The target is a glutaredoxin domain-containing protein from Microsporidia. Its binding site combines a hydrophobic patch, spread over a strand and nearby helices, with a rim of charged side chains.

Target sequence: MDHSPHELSAEEKRNEDELNNIFFKLQNYTNIIAYEKDEKEIDLLLKYIDDDEYIIVNLSISPILRDRFVKTYAVKKLPILISYSTNIYNDEKLSACLEERKVNEDSFIDHKIDRMVGEKKVMIFIKGSPDKPECKFTKELISQFDELQLKNGKDYSYFNIKMDNKVRNRLKKRNNWPTFPQIYIDRLFVGGLDTFKKMKEKKIVQKMLFPGDKEEID

Starting binder, a 68-residue minibinder: MEEIALRKAKILERLLKRLENGKDPDDKLIEEIIKALKEFAREGDISPEEARKFFQEFLKYILGEDEE

Predicted structure:
Amino acid sequence: MDHSPHELSAEEKRNEDELNNIFFKLQNYTNIIAYEKDEKEIDLLLKYIDDDEYIIVNLSISPILRDRFVKTYAVKKLPILISYSTNIYNDEKLSACLEERKVNEDSFIDHKIDRMVGEKKVMIFIKGSPDKPECKFTKELISQFDELQLKNGKDYSYFNIKMDNKVRNRLKKRNNWPTFPQIYIDRLFVGGLDTFKKMKEKKIVQKMLFPGDKEEID
Amino acid sequence: MEEIALRKAKILERLLKRLENGKDPDDKLIEEIIKALKEFAREGDISPEEARKFFQEFLKYILGEDEE
Repeated sequence: MDHSPHELSAEEKRNEDELNNIFFKLQNYTNIIAYEKDEKEIDLLLKYIDDDEYIIVNLSISPILRDRFVKTYAVKKLPILISYSTNIYNDEKLSACLEERKVNEDSFIDHKIDRMVGEKKVMIFIKGSPDKPECKFTKELISQFDELQLKNGKDYSYFNIKMDNKVRNRLKKRNNWPTFPQIYIDRLFVGGLDTFKKMKEKKIVQKMLFPGDKEEID
Repeated sequence: MEEIALRKAKILERLLKRLENGKDPDDKLIEEIIKALKEFAREGDISPEEARKFFQEFLKYILGEDEE
């Protein structure tokens, strides 16, 4: 009698797929807070967190999740903060980490913005989405992008600044630019809609988007 | 290295001065400036903040003064 050690039951296989999906999602968050249910202070500490940059993981819900989490991040204690998938705060109390983040908040927000502007050749910060613009300037910008045959998810990424006031306010200060949309090409801040249209009229934006291209209509 | 960054910043300053002194924008000069900004920022030879400052100065000359 020889059973294959690699075969999983349907439940075990489903749990592995769920775990893979969970850890895939975790890699996209700037800040992970992990805890076990028996931590007295977690409810108080969660009051320091009122934005969507954190994902909160309760490791007591699944021993399999806990074991994989601990191994993946080389966790030595709980509760713990993990930032940018690589900063594992094994040597600091969570409350101290959260206070330090508050003092350095602009730096963390800048890191998030820098990651976003590097995703695609073009990044736009807009009110709404390309499919559902929430102001006329965003709607006009998307029309301009359509004329240049730029595709959402391929040629450009977007961020709806109504989803995160900290990002919204930081962009205004960082770029010294009080309005939206705000546009980046090749990690360079271009400006807003009016600047983009002027660059398009002078063929400058085309030189940035399509280097070495001739004046092709198609 | 700061020596590399100083040399690359000097190249950009020279290109922008040529743009400022020209009467009509030269497409070759414009493309050279765009290429230099992208290359220097991508390679880390100048900081993102420096690249932004040079790019905004470039836009100022090419589009006219303040765009607001």

The binder's second and third helices face the target's Leu188, Phe189, Val190, Met199, Ile204 and Met208, with salt bridges reaching Asp186, Lys198 and Lys207. All structures and binding outcomes here are computed, not measured.

## Trial 1: Ile34 and Leu59

True or false: with I34M/L59A, the binder no longer binds as well as the starting design.

Prediction: True, it binds far less well. Ile34 originally packs against the target's Met208, and Leu59 against Val190 and Met199. The variant has no reliable pose. Alanine may leave a hollow, but either edit could be responsible.

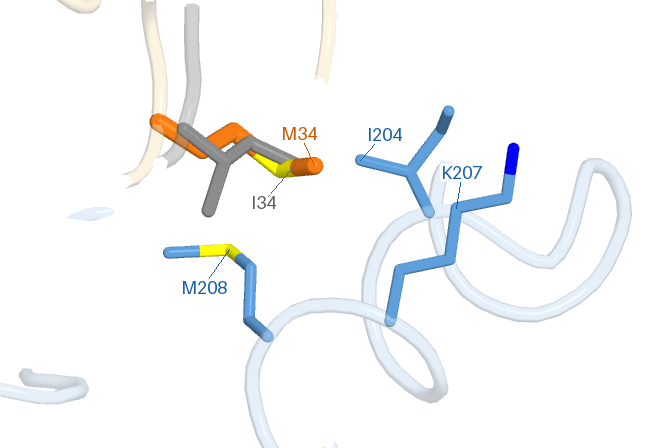
I34M near the target's Ile204, Lys207 and Met208, with the old side chain gray, the new one orange and target residues blue. Dashes in these pictures mark polar contacts in a single prediction; the text follows the consensus of the predictions, so the two can differ.

## Trial 2: Leu37 and Glu68

How would L37R/E68W change the interaction with the target?

Prediction: It would weaken it greatly. Leu37 only grazes the target's Leu188, as the terminal Glu68 does Trp177. The edited binder cannot be placed with confidence. A charge beside the hydrophobic patch may be costly, though the tryptophan could also contribute.

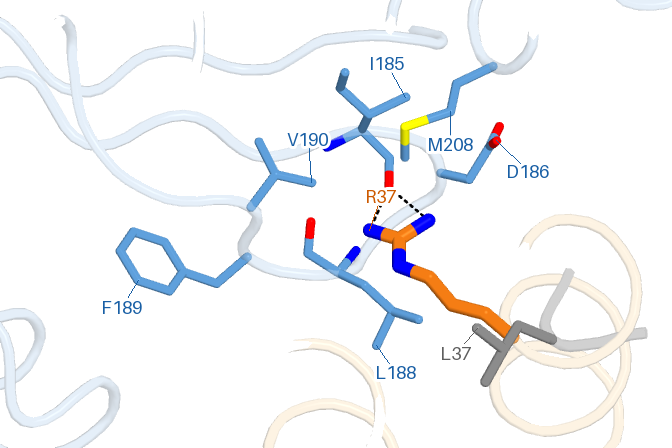
L37R near the target's Asp186, Leu188 and Met208.

## Trial 3: Phe55

Is this binder improved by F55Y?

Prediction: It appears not; binding worsens sharply. Phe55, on the third helix, nestles among the target's Leu188, Phe189, Val190 and Met208. With tyrosine, no convincing complex emerges, suggesting that the added hydroxyl lacks room or a hydrogen-bond partner.

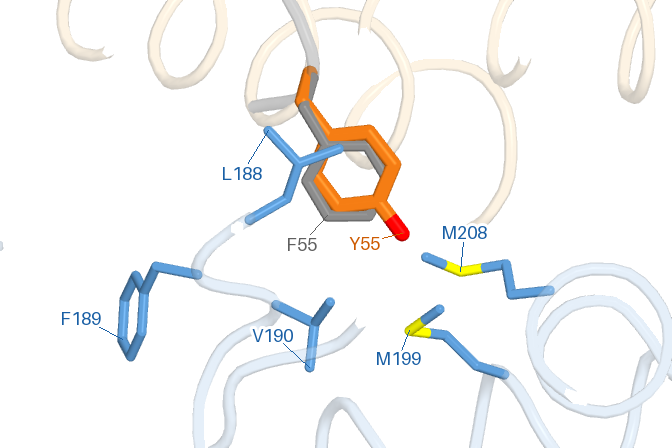
F55Y among the target's Leu188, Phe189, Val190 and Met208.

## Trial 4: Glu32

If you tried E32Q, what outcome for binding would you anticipate?

Prediction: Essentially no change. Neither glutamate nor glutamine makes lasting contact with the target from this spot on the second helix, so the charge seems dispensable.

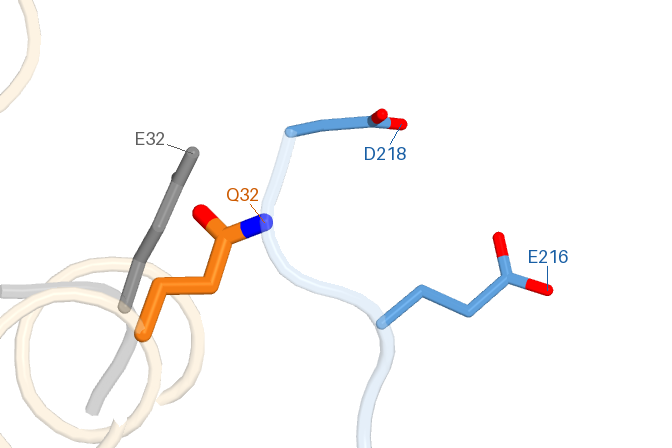
E32Q with the target's Glu216 and Asp218.

## Trial 5: Lys35

If K35A went into the binder, would the complex be more or less stable?

Prediction: About equally stable. Lys35, also on the second helix, has no steady partner on the target, and neither does alanine. The starting design remains the running best.

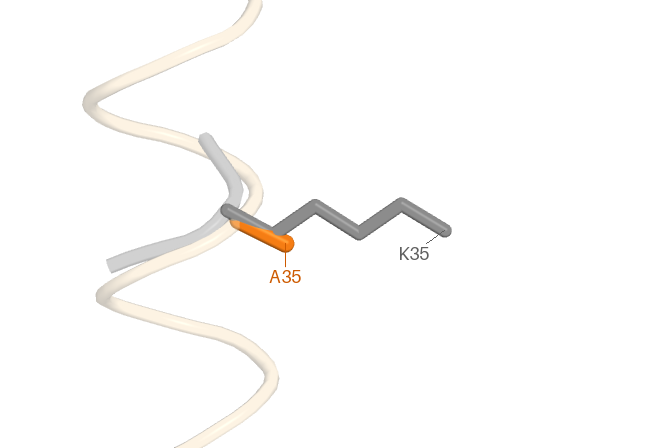
K35A, with no target residue close enough to draw.

## Trial 6: Glu31 and Ile62

True or false: with E31I/I62F, the binder no longer binds as well as the running best.

Prediction: True, it binds less well. Glu31 forms a salt bridge with the target's Lys207, and Ile62 rests on Ile204. The variant's pose is uncertain. Isoleucine cannot keep the salt bridge and phenylalanine may crowd its neighbors, but their effects cannot be separated.

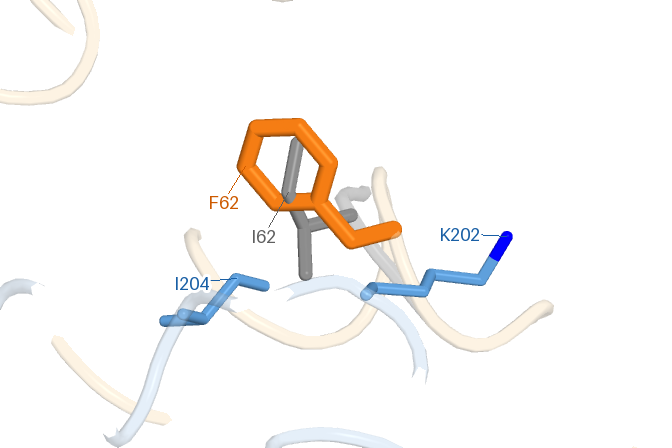
I62F beside the target's Lys202 and Ile204.

## Trial 7: Phe55

How would F55M change the interaction with the target?

Prediction: It would strengthen it. Methionine keeps the packing against the target's Leu188, Val190 and Met208, giving up Phe189. The binder's Lys38 also gains packing against Met208 and a hydrogen bond to its backbone. A flexible, nonpolar chain may let the binder settle better than either aromatic ring does. F55M joins the running best.

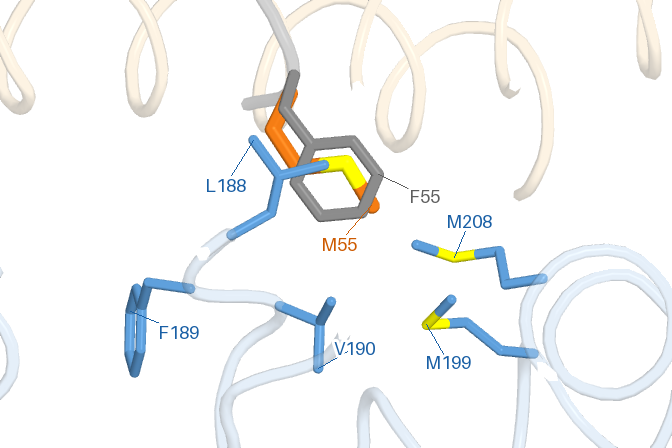
F55M among the target's Leu188, Phe189, Val190 and Met208.

## Trial 8: Leu37

Is this binder improved by L37S?

Prediction: It appears not; binding becomes much worse. Serine, like leucine, just brushes the target's Leu188. Elsewhere, the binder's Lys38 and Met55 stop packing against Met208, and Ile30 leaves Lys207. Leucine's nonpolar bulk may therefore brace the surrounding interface.

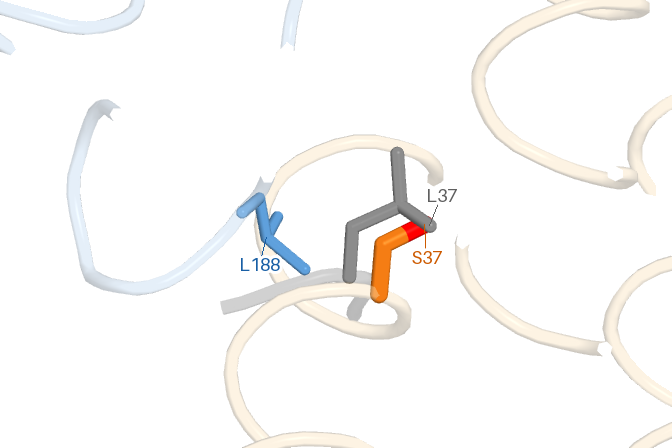
L37S beside the target's Leu188.

## Trial 9: Lys38 and Ile62

If you tried K38W/I62W, what outcome for binding would you anticipate?

Prediction: A steep decline. Lys38, despite the target's like-charged Lys121 nearby, forms a salt bridge with Asp186 and a hydrogen bond to the Met208 backbone. Ile62 leans on Ile204. The variant finds no dependable pose, perhaps through the lost charge, the added bulk or both.

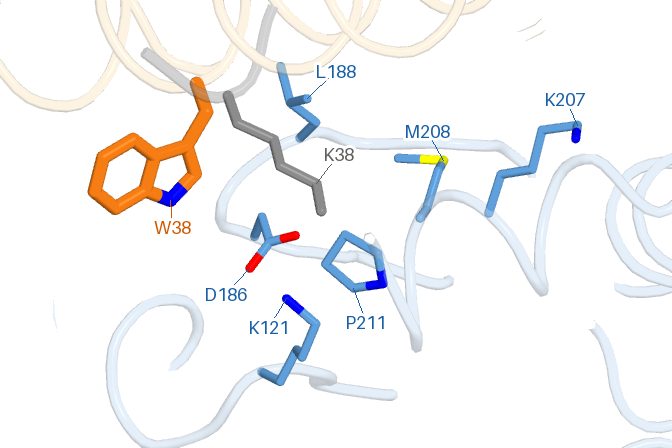
K38W, laid onto the earlier design's pose, near the target's Lys121, Asp186 and Met208.

## Trial 10: Phe58

If F58L went into the binder, would the complex be more or less stable?

Prediction: Much less stable. Phe58 reaches from the third helix to the target's Ile204, whereas leucine makes no lasting contact. Packing between the binder's Ile30 and Lys207, and its Lys38 and Met208, also disappears. Leucine seems too small here.

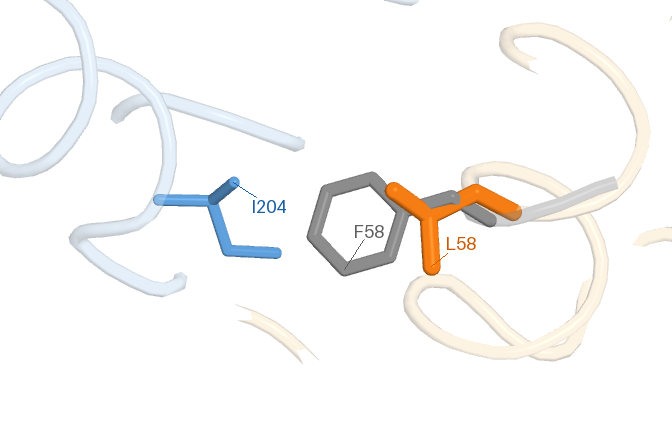
F58L opposite the target's Ile204.

## Trial 11: Leu37 and Ala41

True or false: with L37Y/A41R, the binder no longer binds as well as the running best.

Prediction: True, it binds far less well. Ala41 sits against the target's Leu188, which Leu37 lightly touches. No trustworthy pose remains after the edits. Two larger, more polar side chains plausibly overcrowd this corner, though either might suffice.

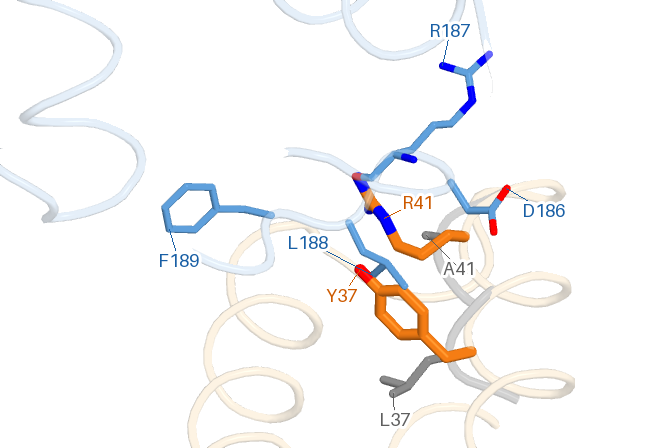
A41R and L37Y, laid onto the earlier design's pose, near the target's Asp186, Arg187, Leu188 and Phe189.

## Trial 12: Asp27 and Leu59

How would D27E/L59W change the interaction with the target?

Prediction: It would weaken it severely. Asp27 pairs with the target's Lys207, while Leu59 covers Val190 and Met199. The variant's placement is unresolved. Because glutamate preserves the charge, an oversized tryptophan is the likelier, though unproven, cause.

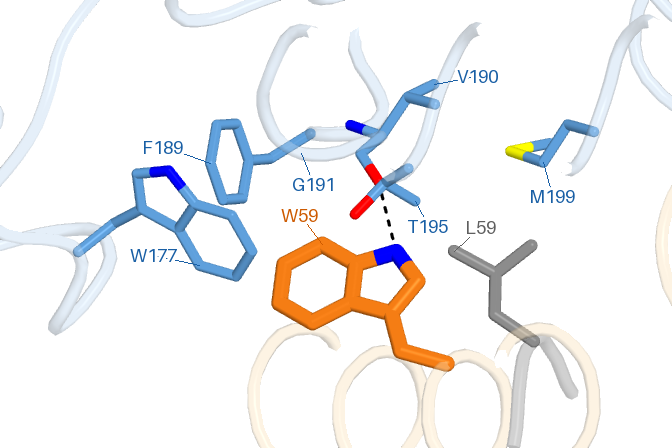
L59W near the target's Val190, Thr195 and Met199.

## Trial 13: Leu6 and Ser47

Is this binder improved by L6R/S47P?

Prediction: It appears not; binding is about the same. Position 6 lies on the first helix and position 47 in a loop, and neither steadily engages the target before or after. The running best still carries only F55M.

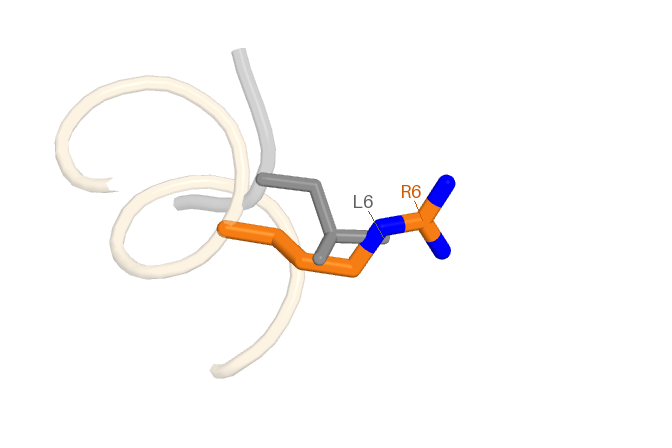
L6R, with no target residue near enough to show.

## Trial 14: Leu63

If you tried L63A, what outcome for binding would you anticipate?

Prediction: A large decline. Leu63 packs against the target's Lys198, Met199 and Lys202, while alanine only skims Lys198. The binder's Ile62 gains a backbone hydrogen bond to Lys202, but Ile30 loses Lys207. Lysine has a long hydrocarbon stem, and covering those stems along with Met199 seems to need leucine's reach.

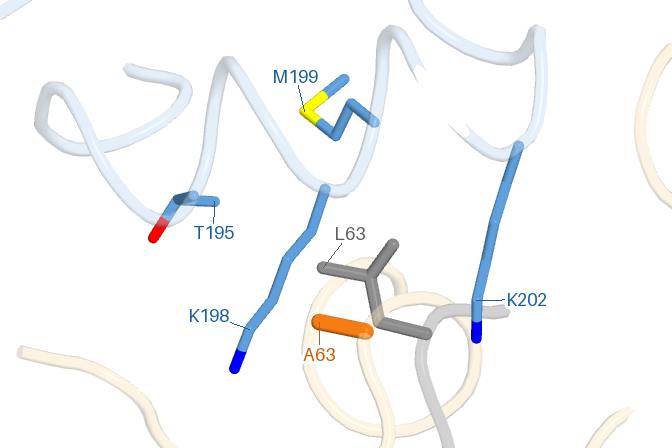
L63A facing the target's Lys198, Met199 and Lys202.

## Trial 15: Glu39 and Pro48

If E39D/P48R went into the binder, would the complex be more or less stable?

Prediction: More stable. Neither original residue holds on to the target, nor does Asp39. Arg48, however, forms a salt bridge with the target's Asp114 and packs against Arg174 despite their like charges. The binder's Leu37 now packs against Leu188, though Ile30 loses Lys207. The new salt bridge is a plausible explanation, but P48R is not tested alone. Both edits carry forward.

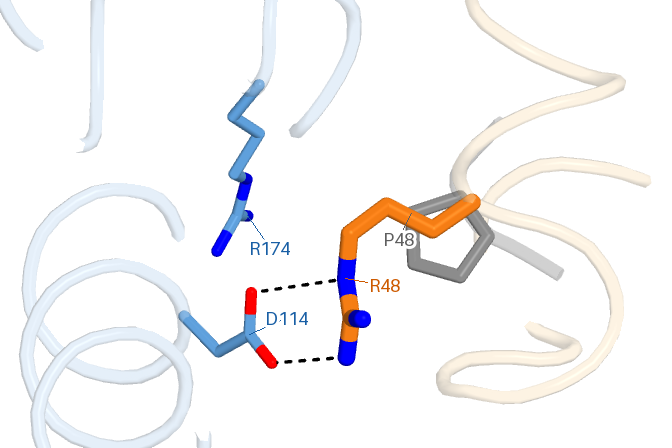
P48R beside the target's Asp114 and Arg174.

## Trial 16: Ala51 and Leu59

True or false: with A51V/L59I, the binder no longer binds as well as the running best.

Prediction: False; it binds better now. Val51, like alanine, only grazes the target's Leu188. Ile59 keeps leucine's contacts with Val190 and Met199 and adds Thr195. The binder's Arg52 also gains a hydrogen bond to the Asn175 backbone, and Ile62 reaches Met199. Subtle reshaping may tighten the fit, though credit belongs to the pair. Both edits are kept.

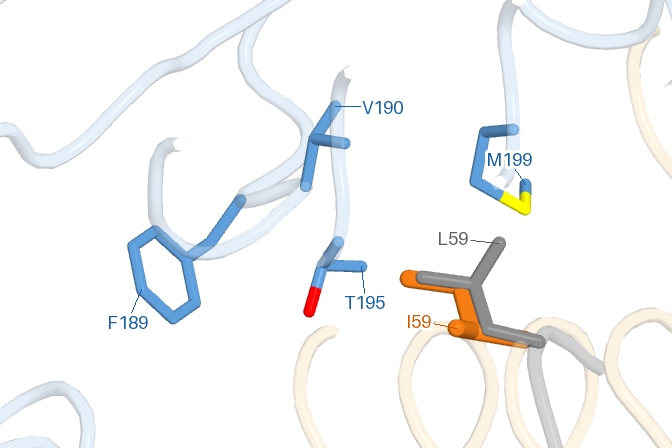
L59I near the target's Val190, Thr195 and Met199.

## What this target wants

The best design overall carries E39D/P48R/A51V/F55M/L59I. It has a confidently modelled interface and is predicted to bind far better than the start.

Final sequence: MEEIALRKAKILERLLKRLENGKDPDDKLIEEIIKALKDFAREGDISREEVRKFMQEFIKYILGEDEE

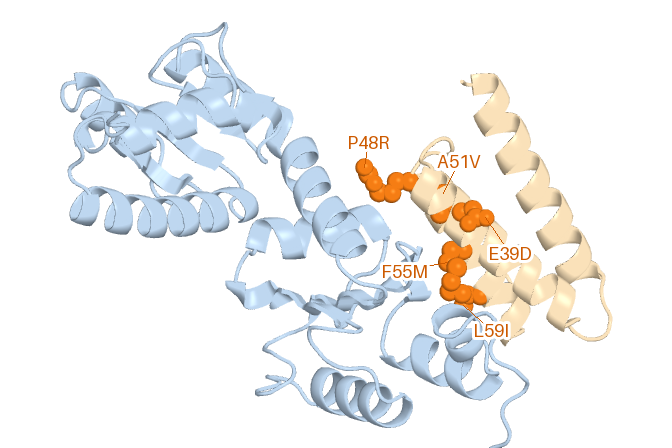
The final complex, with the target pale blue, the binder pale orange and side chains that differ from the start as orange spheres.

The predictions favor a closely fitted hydrophobic center. On the binder, that means flexible methionine at 55 against Leu188 and Met208, phenylalanine at 58 against Ile204, and leucine at 37 and 63. With support only from paired edits, they also favor isoleucine at 34, 59 and 62 and a small side chain at 41.

Around that center, the favored design matches charges: its Asp27 and Glu31 meet the target's Lys207, Lys38 meets Asp186, Arg48 meets Asp110 and Asp114, and Glu65 meets Lys198. Its Arg52 and Gln56 add hydrogen bonds to the target's backbone.

The predictions argue against shrinking binder positions 37, 58 or 63, adding a hydroxyl to the ring at 55 and, less certainly, placing large aromatics at 38, 59 or 62. The edits tried at 6, 32, 35 and 47, which lack steady target contacts, make little computed difference.